A tyrosine on a helix of the CID domain of Caenorhabditis elegans CID domain-containing protein 1 marks the site considered here, offering both an aromatic face for packing and a hydroxyl for hydrogen bonding. The binder is a helical miniprotein of 66 residues. All structures and binding effects described below are predicted by computation, and none has been measured.

The target sequence is: MADFTEQTLRQKLTNLSNHPSSIQTTSAWLLQNHSNRELIIRVWLKTVKKETHGSKIVNLLYVANDVSQNARKTCPQFKDEFFPAIESSFRHAIELKNAKEVEHAIGKLINVWKDRQIFTPSQCKRLHEVHQQVK

The starting binder sequence is: SASDEQFAREGEQLARDGVEAAEIARAGAAGESPLSPEEVDIEADKFFNKQILKEFSLDDRIRAAQ

Folding the sequences together gives this model.
């Protein structure tokens, strides 16, 4: 596995593809480096906000989902600290011109997070309210 | 086409992930697993999370093709 540096982190996040193996491999690397979660989350959000393509934003959201679901029992701090960045990413994504693809992915994510209790009912309500603003 | 064959292979893989998650949970509940109850939950979650990711990715790509 690649050594952890901010440069490697940026490269992995920008080079994500829509294949599950790409997302799973990146997620596994992030989980291995959970001690750097503050930097990971900060760079992740910055990458989302620079990105203009909905498909690329969806890939980043699926990485955050995979990290959050797989960390929920072994490193719940990673999941909990990710939530404010996830909410900010949703607010960013709903303002993009080609937001329909991201809107659909966001809906699926909110549903699975609620069903599996990844985030609290209050947190899921906040995300749902953001999602409804897309219309 | 090549895209259709890839989608079919991915559908088979996500189904296998679901079966694996269910078997891990079943073996744990029946006392047939060498894993602790916590380890059973974590291991079953890994396969379930793989299934979710494949399902979401496949759904997105099928929708993009329509």
């Amino acid at each position: 596995m690649a050594d952890f540096t901010e440069q490697t982190l940026r490269q992995k996040l920008t080079n994500l593809s829509n294949h599950p193996s790409s997302i799973q491999t990146t997620s596994a690397w992030l989980l291995q480096n959970h001690s750097n979660r503050e930097l990971i989350i900060r760079v992740w959000l910055k990458t989302v906000k620079k990105e203009t393509h909905g498909s690329k934003i969806v890939n980043l959201l699926y990485v955050a989902n995979d990290v959050s679901q797989n960390a929920r029992k072994t490193c719940p701090q990673f999941k909990d600290e990710f939530f404010p960045a996830i909410e900010s990413s949703f607010r960013h994504a709903i303002e993009l011109k080609n937001a329909k693809e991201v809107e659909h992915a966001i809906g699926k994510l909110i549903n699975v997070w609620k069903d599996r209790q990844i985030f609290t009912p209050s947190q899921c309500k906040r995300l749902h309210e953001v999602h409804q603003q897309v219309k | 086409s090549a895209s259709d064959e890839q989608f079919a292979r991915e559908g088979e893989q996500l189904a296998r992930d679901g079966v694996e998650a269910a078997e891990i949970a079943r073996a744990g509940a029946a006392g047939e697993s060498p894993l602790s109850p916590e380890e059973v939950d974590i291991e079953a979650d890994k396969f379930f999370n793989k299934q979710i990711l494949k399902e979401f990715s496949l759904d997105d790509r099928i929708r993009a093709a329509q």

The starting binder engages the target through its second helix. Its Phe56 and Asp60 meet that tyrosine, Tyr62, while its Leu53 lies against target Pro20, Ile23 and Gln24, and its aspartates pair with target Arg72, Lys73, Lys108 and Arg116. Each trial mutates the best binder so far, called the working design, and is compared with it.

The first trial makes Glu20Arg/Ala21Val in the binder's first helix, where neither original residue has a lasting contact with the target. In the prediction, the pair appears to boost binding, and both mutations are carried forward. The new residues also stay clear of the target, but binder Gln6, Phe7 and Glu10 now reach target His19, Pro20 and Ser21 respectively, while binder Lys54 leaves Pro20. The effect is presumably indirect, through the seating of the first helix, and cannot be assigned to either mutation.

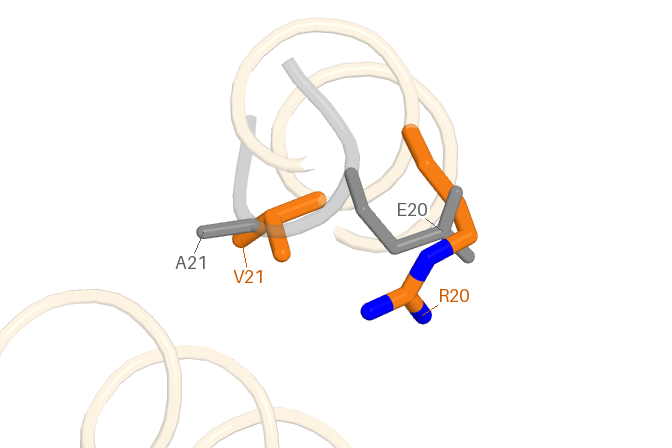
Glu20Arg/Ala21Val is shown with the old binder laid onto the new pose, old side chains gray and new ones orange; target residues, blue in the close-ups, are too distant to draw here. Throughout, dashed lines are the polar contacts of just the one model drawn; the discussion ignores those that don't recur across predictions.

Ser3Thr/Arg63His alters a first-helix serine that grazes target His19 and a second-helix arginine that rests on target His104. The predicted outcome is a large loss of binding. The variant cannot be placed on the target with confidence, so its contacts offer no explanation.

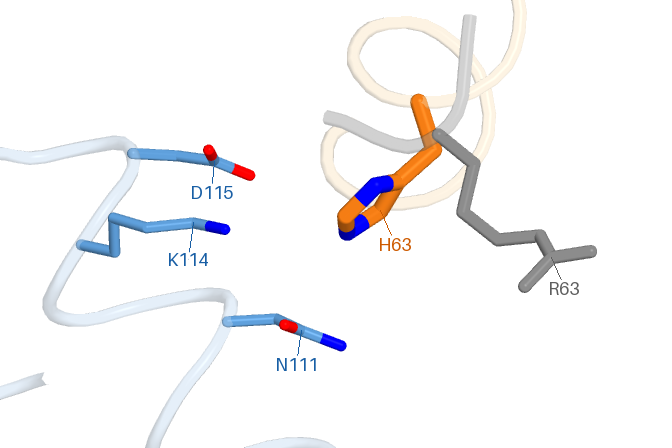
Arg63His is shown with target Asn111, Lys114 and Asp115, the old binder laid onto the new pose.

Asp41Glu/Arg63Glu lengthens the second-helix aspartate that forms a salt bridge with target Lys73 and reverses the charge beside target His104. This variant shows a steep drop in predicted affinity. Again no reliable pose emerges, and the effects of the two mutations cannot be separated.

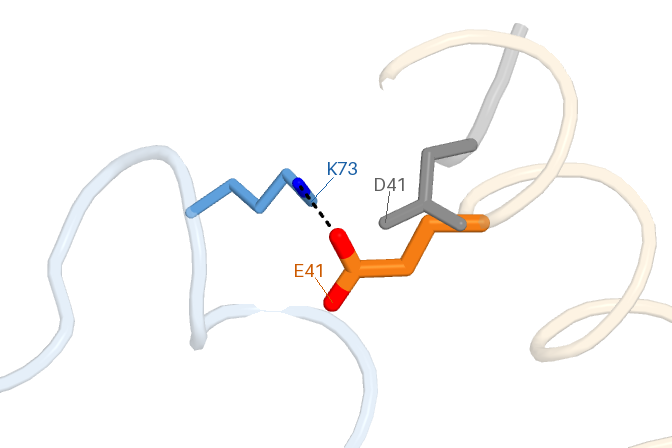
Asp41Glu is shown with target Lys73.

Arg63Leu alone replaces the arginine on target His104 with a shorter, nonpolar residue. With it introduced, the computed affinity falls sharply. The pose is uncertain, but the loss now belongs to a single position. At this stage the design seems sensitive to losing Arg63, for reasons its contact with His104 does not establish.

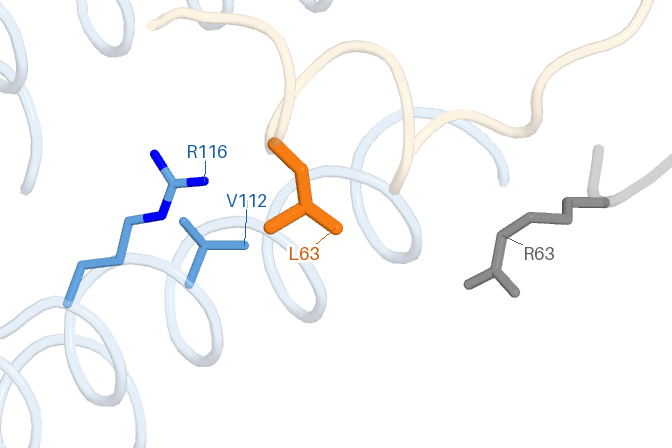
Arg63Leu is shown with target Val112 and Arg116, the old binder laid onto the new pose.

Ser3Thr alone adds a methyl group to the serine at the edge of target His19. The variant is predicted to bind less tightly than the working design. Yet Thr3 packs against His19, as do binder Phe7 and Glu10, and binder Gln6 gains a hydrogen bond to target Ser21. These additions do not explain the loss, and they show that a busier interface need not be a better one.

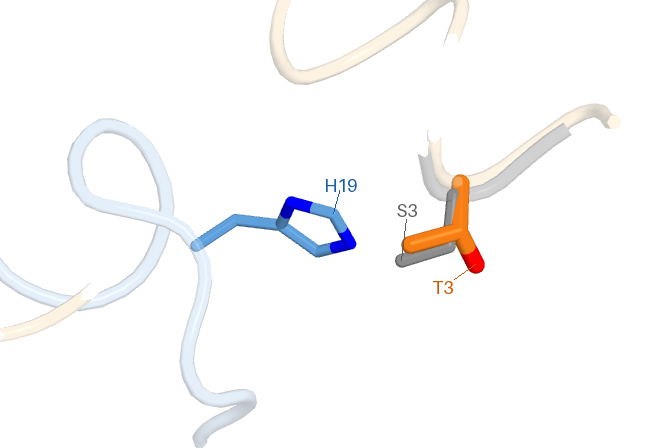
Ser3Thr is shown with target His19.

Ser57Met replaces a second-helix serine that hydrogen-bonds to the backbone of target Asn18 and touches Pro20. In the model, the mutation appears to strengthen binding, and it joins the working design. Met57 gives up the hydrogen bond but lies against target Asn18, His19, Pro20, Ile23 and Tyr62. Its long, flexible, nonpolar side chain probably fills a hollow between the target's loop and the tyrosine that serine is too small to occupy.

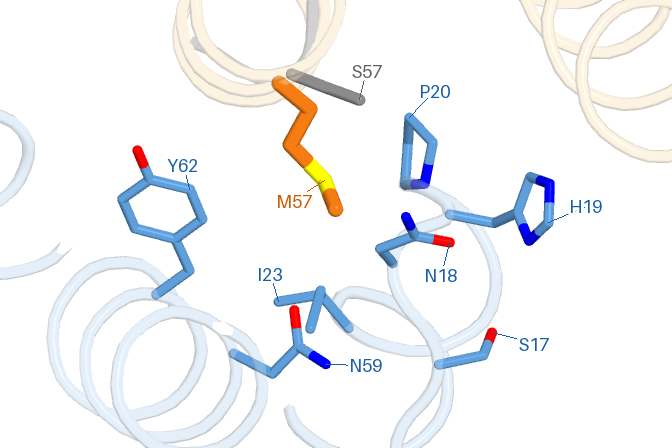
Ser57Met is shown with target Ser17, Asn18, His19, Pro20, Ile23, Asn59 and Tyr62.

Gln6His/Phe56Arg changes the glutamine on target His19 and the phenylalanine that sits among target Tyr62, Lys108, Leu109 and Val112. The computed outcome is a severe loss of binding, with no trustworthy pose. A positive charge is plausibly unwelcome in a largely nonpolar patch beside a lysine, although His6 may share the responsibility.

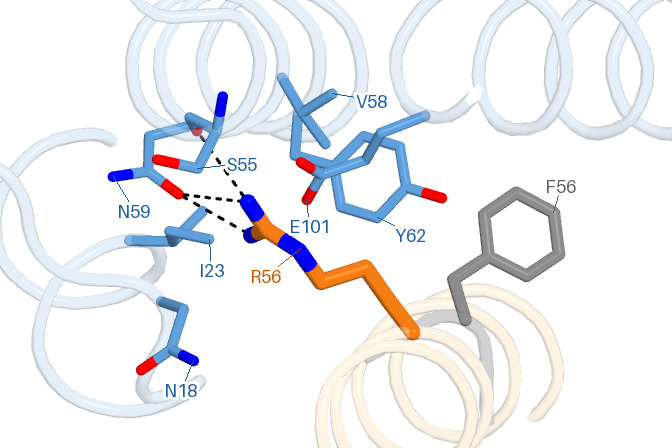
Phe56Arg is shown with target Asn18, Ile23, Ser55, Val58, Asn59, Tyr62 and Glu101.

Asp59Ser removes a second-helix carboxylate that hydrogen-bonds to target His104 and pairs with Lys108. Predicted affinity is on a par with that of the working design, which is retained. Ser59 only brushes those residues, so the original interactions seem dispensable, perhaps because binder Asp60 also pairs with Lys108.

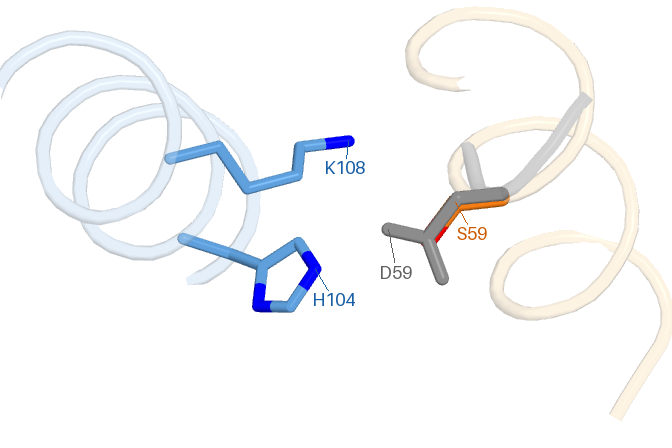
Asp59Ser is shown with target His104 and Lys108.

Phe48Tyr/Arg63Glu changes second-helix residues resting on target Arg116 and His104, respectively. With both introduced, the modelled affinity holds steady, and neither is kept. Each new residue retains its predecessor's partner, while binder Asp59 gains packing against target Lys108 and binder Arg61 bonds to the backbone of target Asn18. Arg63 is therefore not always required. Met57 may now stabilize the interface enough to spare it, but the accompanying mutation also differs from that in the earlier Arg63Glu trial.

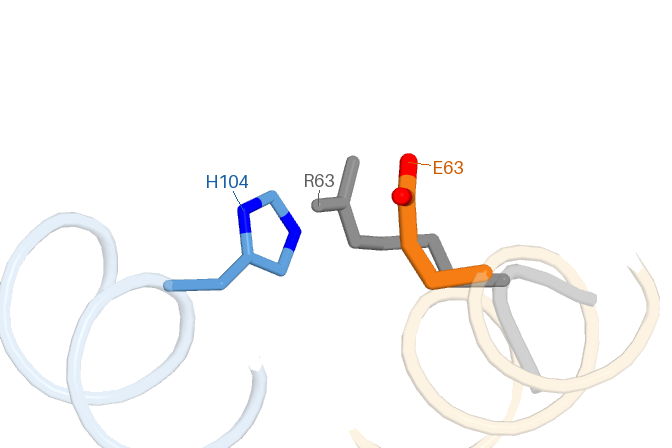
Arg63Glu is shown with target His104.

Phe56Glu/Arg63Gln puts an acid in place of the ring lying among target Tyr62, Lys108, Leu109 and Val112, and an amide in place of the arginine on His104. This variant is expected to bind less tightly than the working design. Glu56 keeps the backbone hydrogen bond to Lys108 but none of the packing, Gln63 scarcely reaches His104, and binder Asp45 loses its salt bridge to target Arg116. Since position 63 has just tolerated a substitution, the missing ring is the likelier cause.

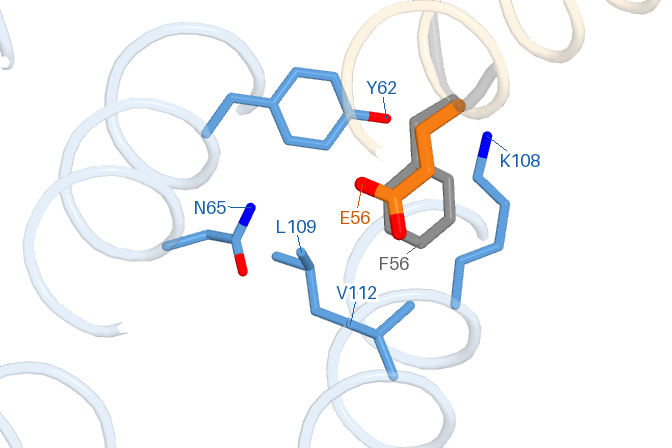
Phe56Glu is shown with target Tyr62, Asn65, Lys108, Leu109 and Val112.

Glu10Met/Ile42Asn replaces the glutamate that hydrogen-bonds to the backbone and side chain of target Ser21, along with a second-helix isoleucine that now only skims target Thr74. By the calculation, the pair appears to compromise binding badly. Asn42 bonds to target Lys73, but Met10 finds no stable partner, and binder Ser3, Gln6 and Phe7 lose their contacts with target His19 and Pro20. The carboxylate may tether this end of the first helix, though the trial does not isolate it.

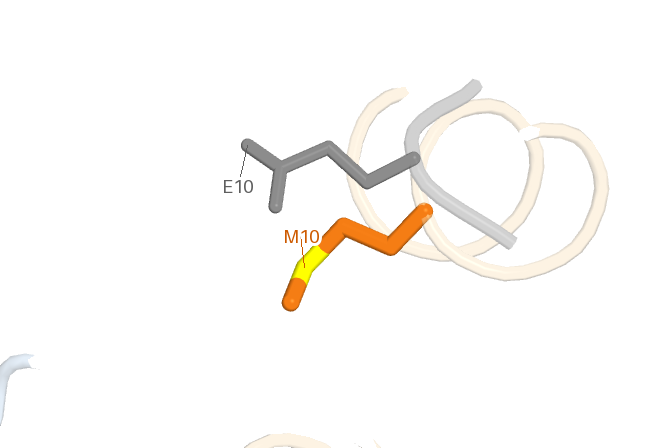
Glu10Met is shown with the old binder laid onto the new pose and no target residue near enough to draw.

Asp41Trp/Arg63Thr exchanges the aspartate paired with target Lys73 and the arginine on target His104. The predicted outcome is no real change in binding, and the working design stands. Trp41 lies against target Arg72 and Lys73, while Thr63 makes only glancing contact with His104. Packing along the long basic side chains may compensate for the salt bridges that binder positions 41 and 45 no longer make with Lys73.

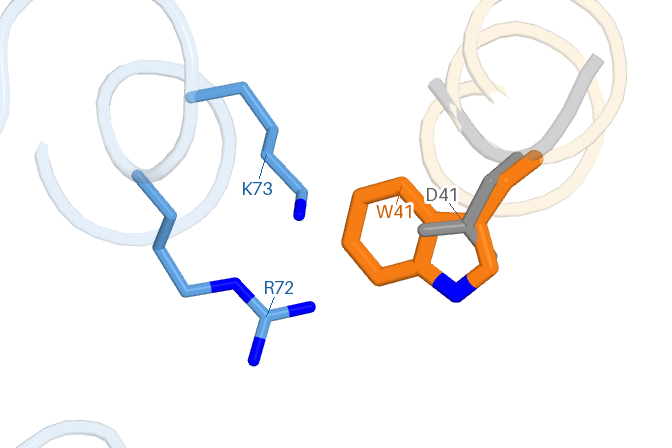
Asp41Trp is shown with target Arg72 and Lys73.

Lys46Gln neutralizes a second-helix lysine that just reaches target Asn70. The variant is about level in predicted affinity and is not adopted. Gln46 is equally peripheral, which probably explains the indifference. Elsewhere, binder Arg61 gains a bond to the backbone of target Asn18, and binder Asp45 parts from target Lys73.

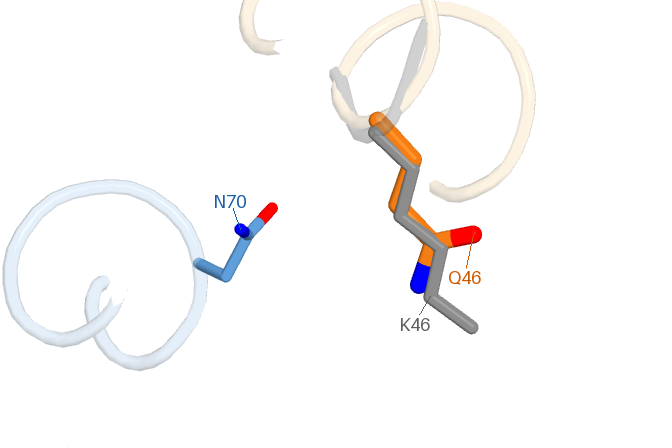
Lys46Gln is shown with target Asn70.

Glu10Ile alone puts a branched hydrocarbon in place of the glutamate bonded to target Ser21. With this mutation, the computed affinity falls steeply. Ile10 has no persistent contact, and binder Ser3, Gln6 and Phe7 again lose their hold on target His19 and Pro20. Extra second-helix packing around target Lys73 and Thr74 does not make up the difference. The result supports the inference that hydrogen bonding from position 10 secures the first helix.

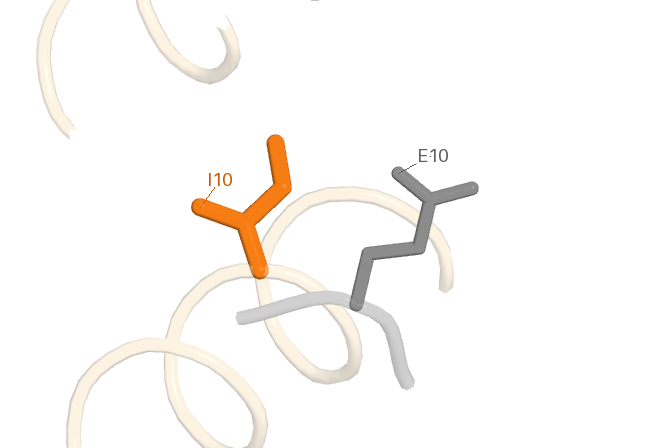
Glu10Ile is shown with the old binder laid onto the new pose and no target residue near enough to draw.

Gln6Tyr/Lys46Gln changes the glutamine lying on target His19 and the lysine at the fringe of target Asn70. The variant is predicted to bind far less tightly than the working design. Tyr6 fails to settle on the target, Gln46 remains marginal, and binder Ser3, Phe7 and Glu10 lose contacts with target His19, Pro20 and the Ser21 backbone. Because Lys46Gln alone is neutral, the tyrosine is the probable cause, perhaps being too bulky for this position.

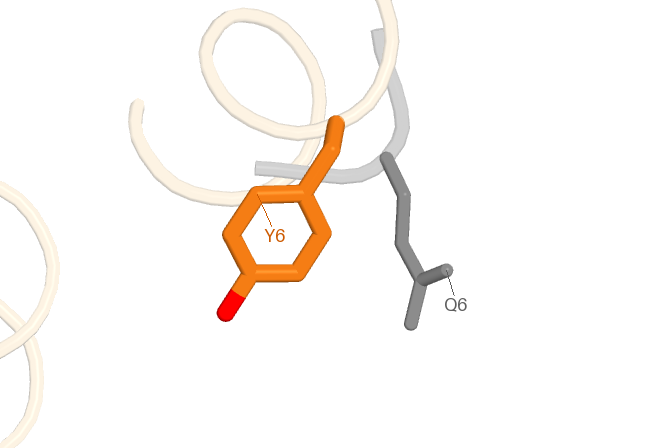
Gln6Tyr is shown with the old binder laid onto the new pose and no target residue near enough to draw.

Glu10Lys/Asp45Trp removes the acid bonded to target Ser21 and the second-helix acid paired with target Arg72, Lys73 and Arg116. In the prediction, the combination appears to weaken binding greatly. Lys10 has no steady partner, and the neighbouring first-helix contacts disappear as before. Trp45 packs against Arg72 and Arg116 and bonds to the backbone of target Gln69, but cannot form salt bridges. Losing the tether at position 10 could suffice, so the cost of the tryptophan remains unknown.

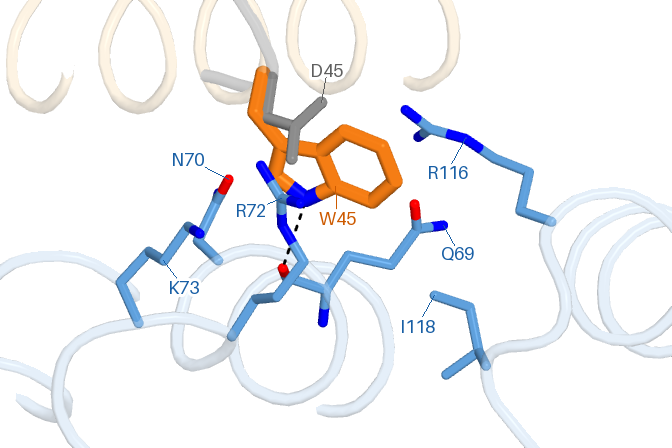
Asp45Trp is shown with target Gln69, Asn70, Arg72, Lys73, Arg116 and Ile118.

Glu10Asp/Arg61His shortens the acid on target Ser21 and replaces a second-helix arginine in light contact with target Asn18 and His19. The modelled outcome is a large loss of binding. Asp10 still hydrogen-bonds to Ser21, though not to its backbone, and His61 makes no lasting contact. Among other shifts, binder Ser3 loses its bond to target His19 and binder Ile52 leaves target Val112. Either mutation could be responsible on this evidence alone.

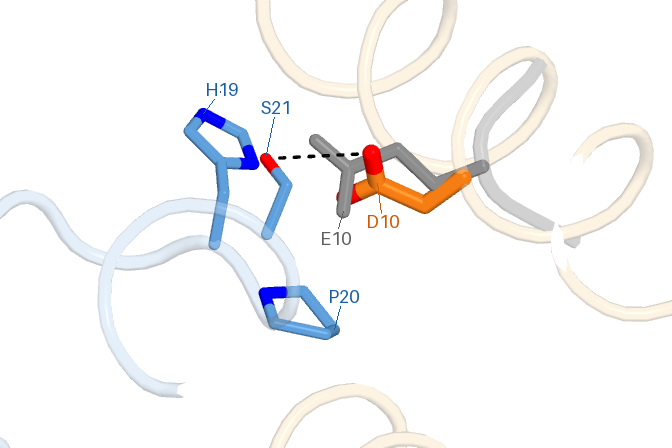
Glu10Asp is shown with target His19, Pro20 and Ser21.

Glu10Asp/Phe48Arg combines the same shortening at target Ser21 with replacement of the ring on target Arg116. This variant gains in predicted affinity and becomes the working design. Asp10 now bonds to both the backbone and side chain of Ser21 and also packs against target Pro20, whereas Arg48 hardly touches Arg116. The shorter acid may draw the first helix closer, but neither mutation is tested alone. The contrast with the preceding trial suggests that the fit of Asp10 depends on its context and that Arg61 may matter more than its contacts imply.

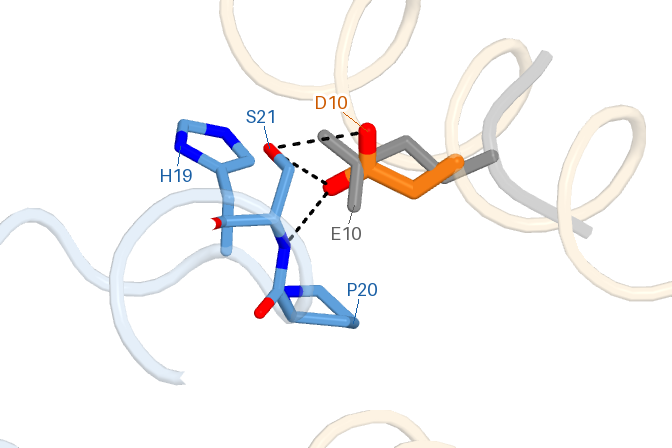
Glu10Asp is shown in this variant with target His19, Pro20 and Ser21.

Ser3Asp/Phe56Leu changes the serine now hydrogen-bonded to target His19 and the ring among target Tyr62, Lys108, Leu109 and Val112. With both introduced, the predicted affinity is essentially unchanged, and neither is carried forward. Asp3 only grazes the target loop from Ser17 to His19. Leu56 retains the contacts with Tyr62 and Lys108 but not Leu109 or Val112, while binder Gln6, Phe7 and Asp10 add contacts with target Ser21 or His19. A smaller nonpolar residue seems adequate at position 56, although those additions may mask a cost.

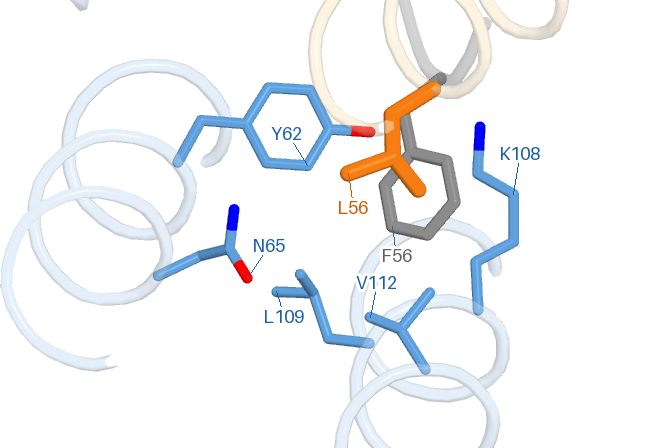
Phe56Leu is shown with target Tyr62, Asn65, Lys108, Leu109 and Val112.

The best design of the series carries Glu10Asp/Glu20Arg/Ala21Val/Phe48Arg/Ser57Met. It is predicted to bind far better than the starting binder, and its interface is modelled with confidence.

Its sequence is: SASDEQFARDGEQLARDGVRVAEIARAGAAGESPLSPEEVDIEADKFRNKQILKEFMLDDRIRAAQ

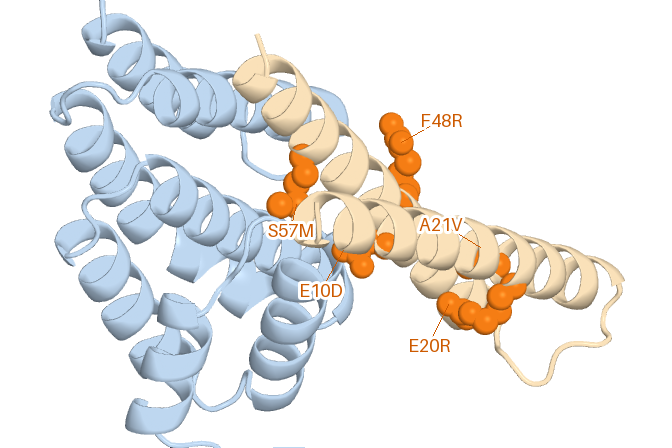
The whole final complex is shown with the target in pale blue, the binder in pale orange and the side chains that differ from the start as orange spheres.

The predictions favor a binder with a nonpolar centre around target Tyr62. Methionine at binder position 57 reaches from that ring to target Pro20 and Ile23, and position 56 suits phenylalanine, with leucine tolerated in one pairing. Binder Ile52 and Leu53 extend this surface, Asn49 bonds to target Asn70 and Arg116, and Asp60 engages target Tyr62 and Lys108, although none of these four is varied. Binder Asp45 complements target Arg72 and Arg116, but is never tested alone. On the first helix, the predictions favor an acid at position 10 that bonds to both the backbone and side chain of target Ser21, supported by binder Ser3, Gln6 and Phe7 against target His19 and Pro20 and, indirectly, by the binder's Arg20 and Val21 together.

The same predictions argue against a charge at binder position 56, a nonpolar or basic residue at 10, an aromatic ring at 6 and threonine at 3, and they counsel caution in replacing Arg61. Binder positions 41, 46, 48 and 59 allow more freedom, while position 63 tolerates change only in some variants, all containing Met57. Overall, predicted binding is best when the nonpolar centre is filled and the first helix stays anchored on target Ser21.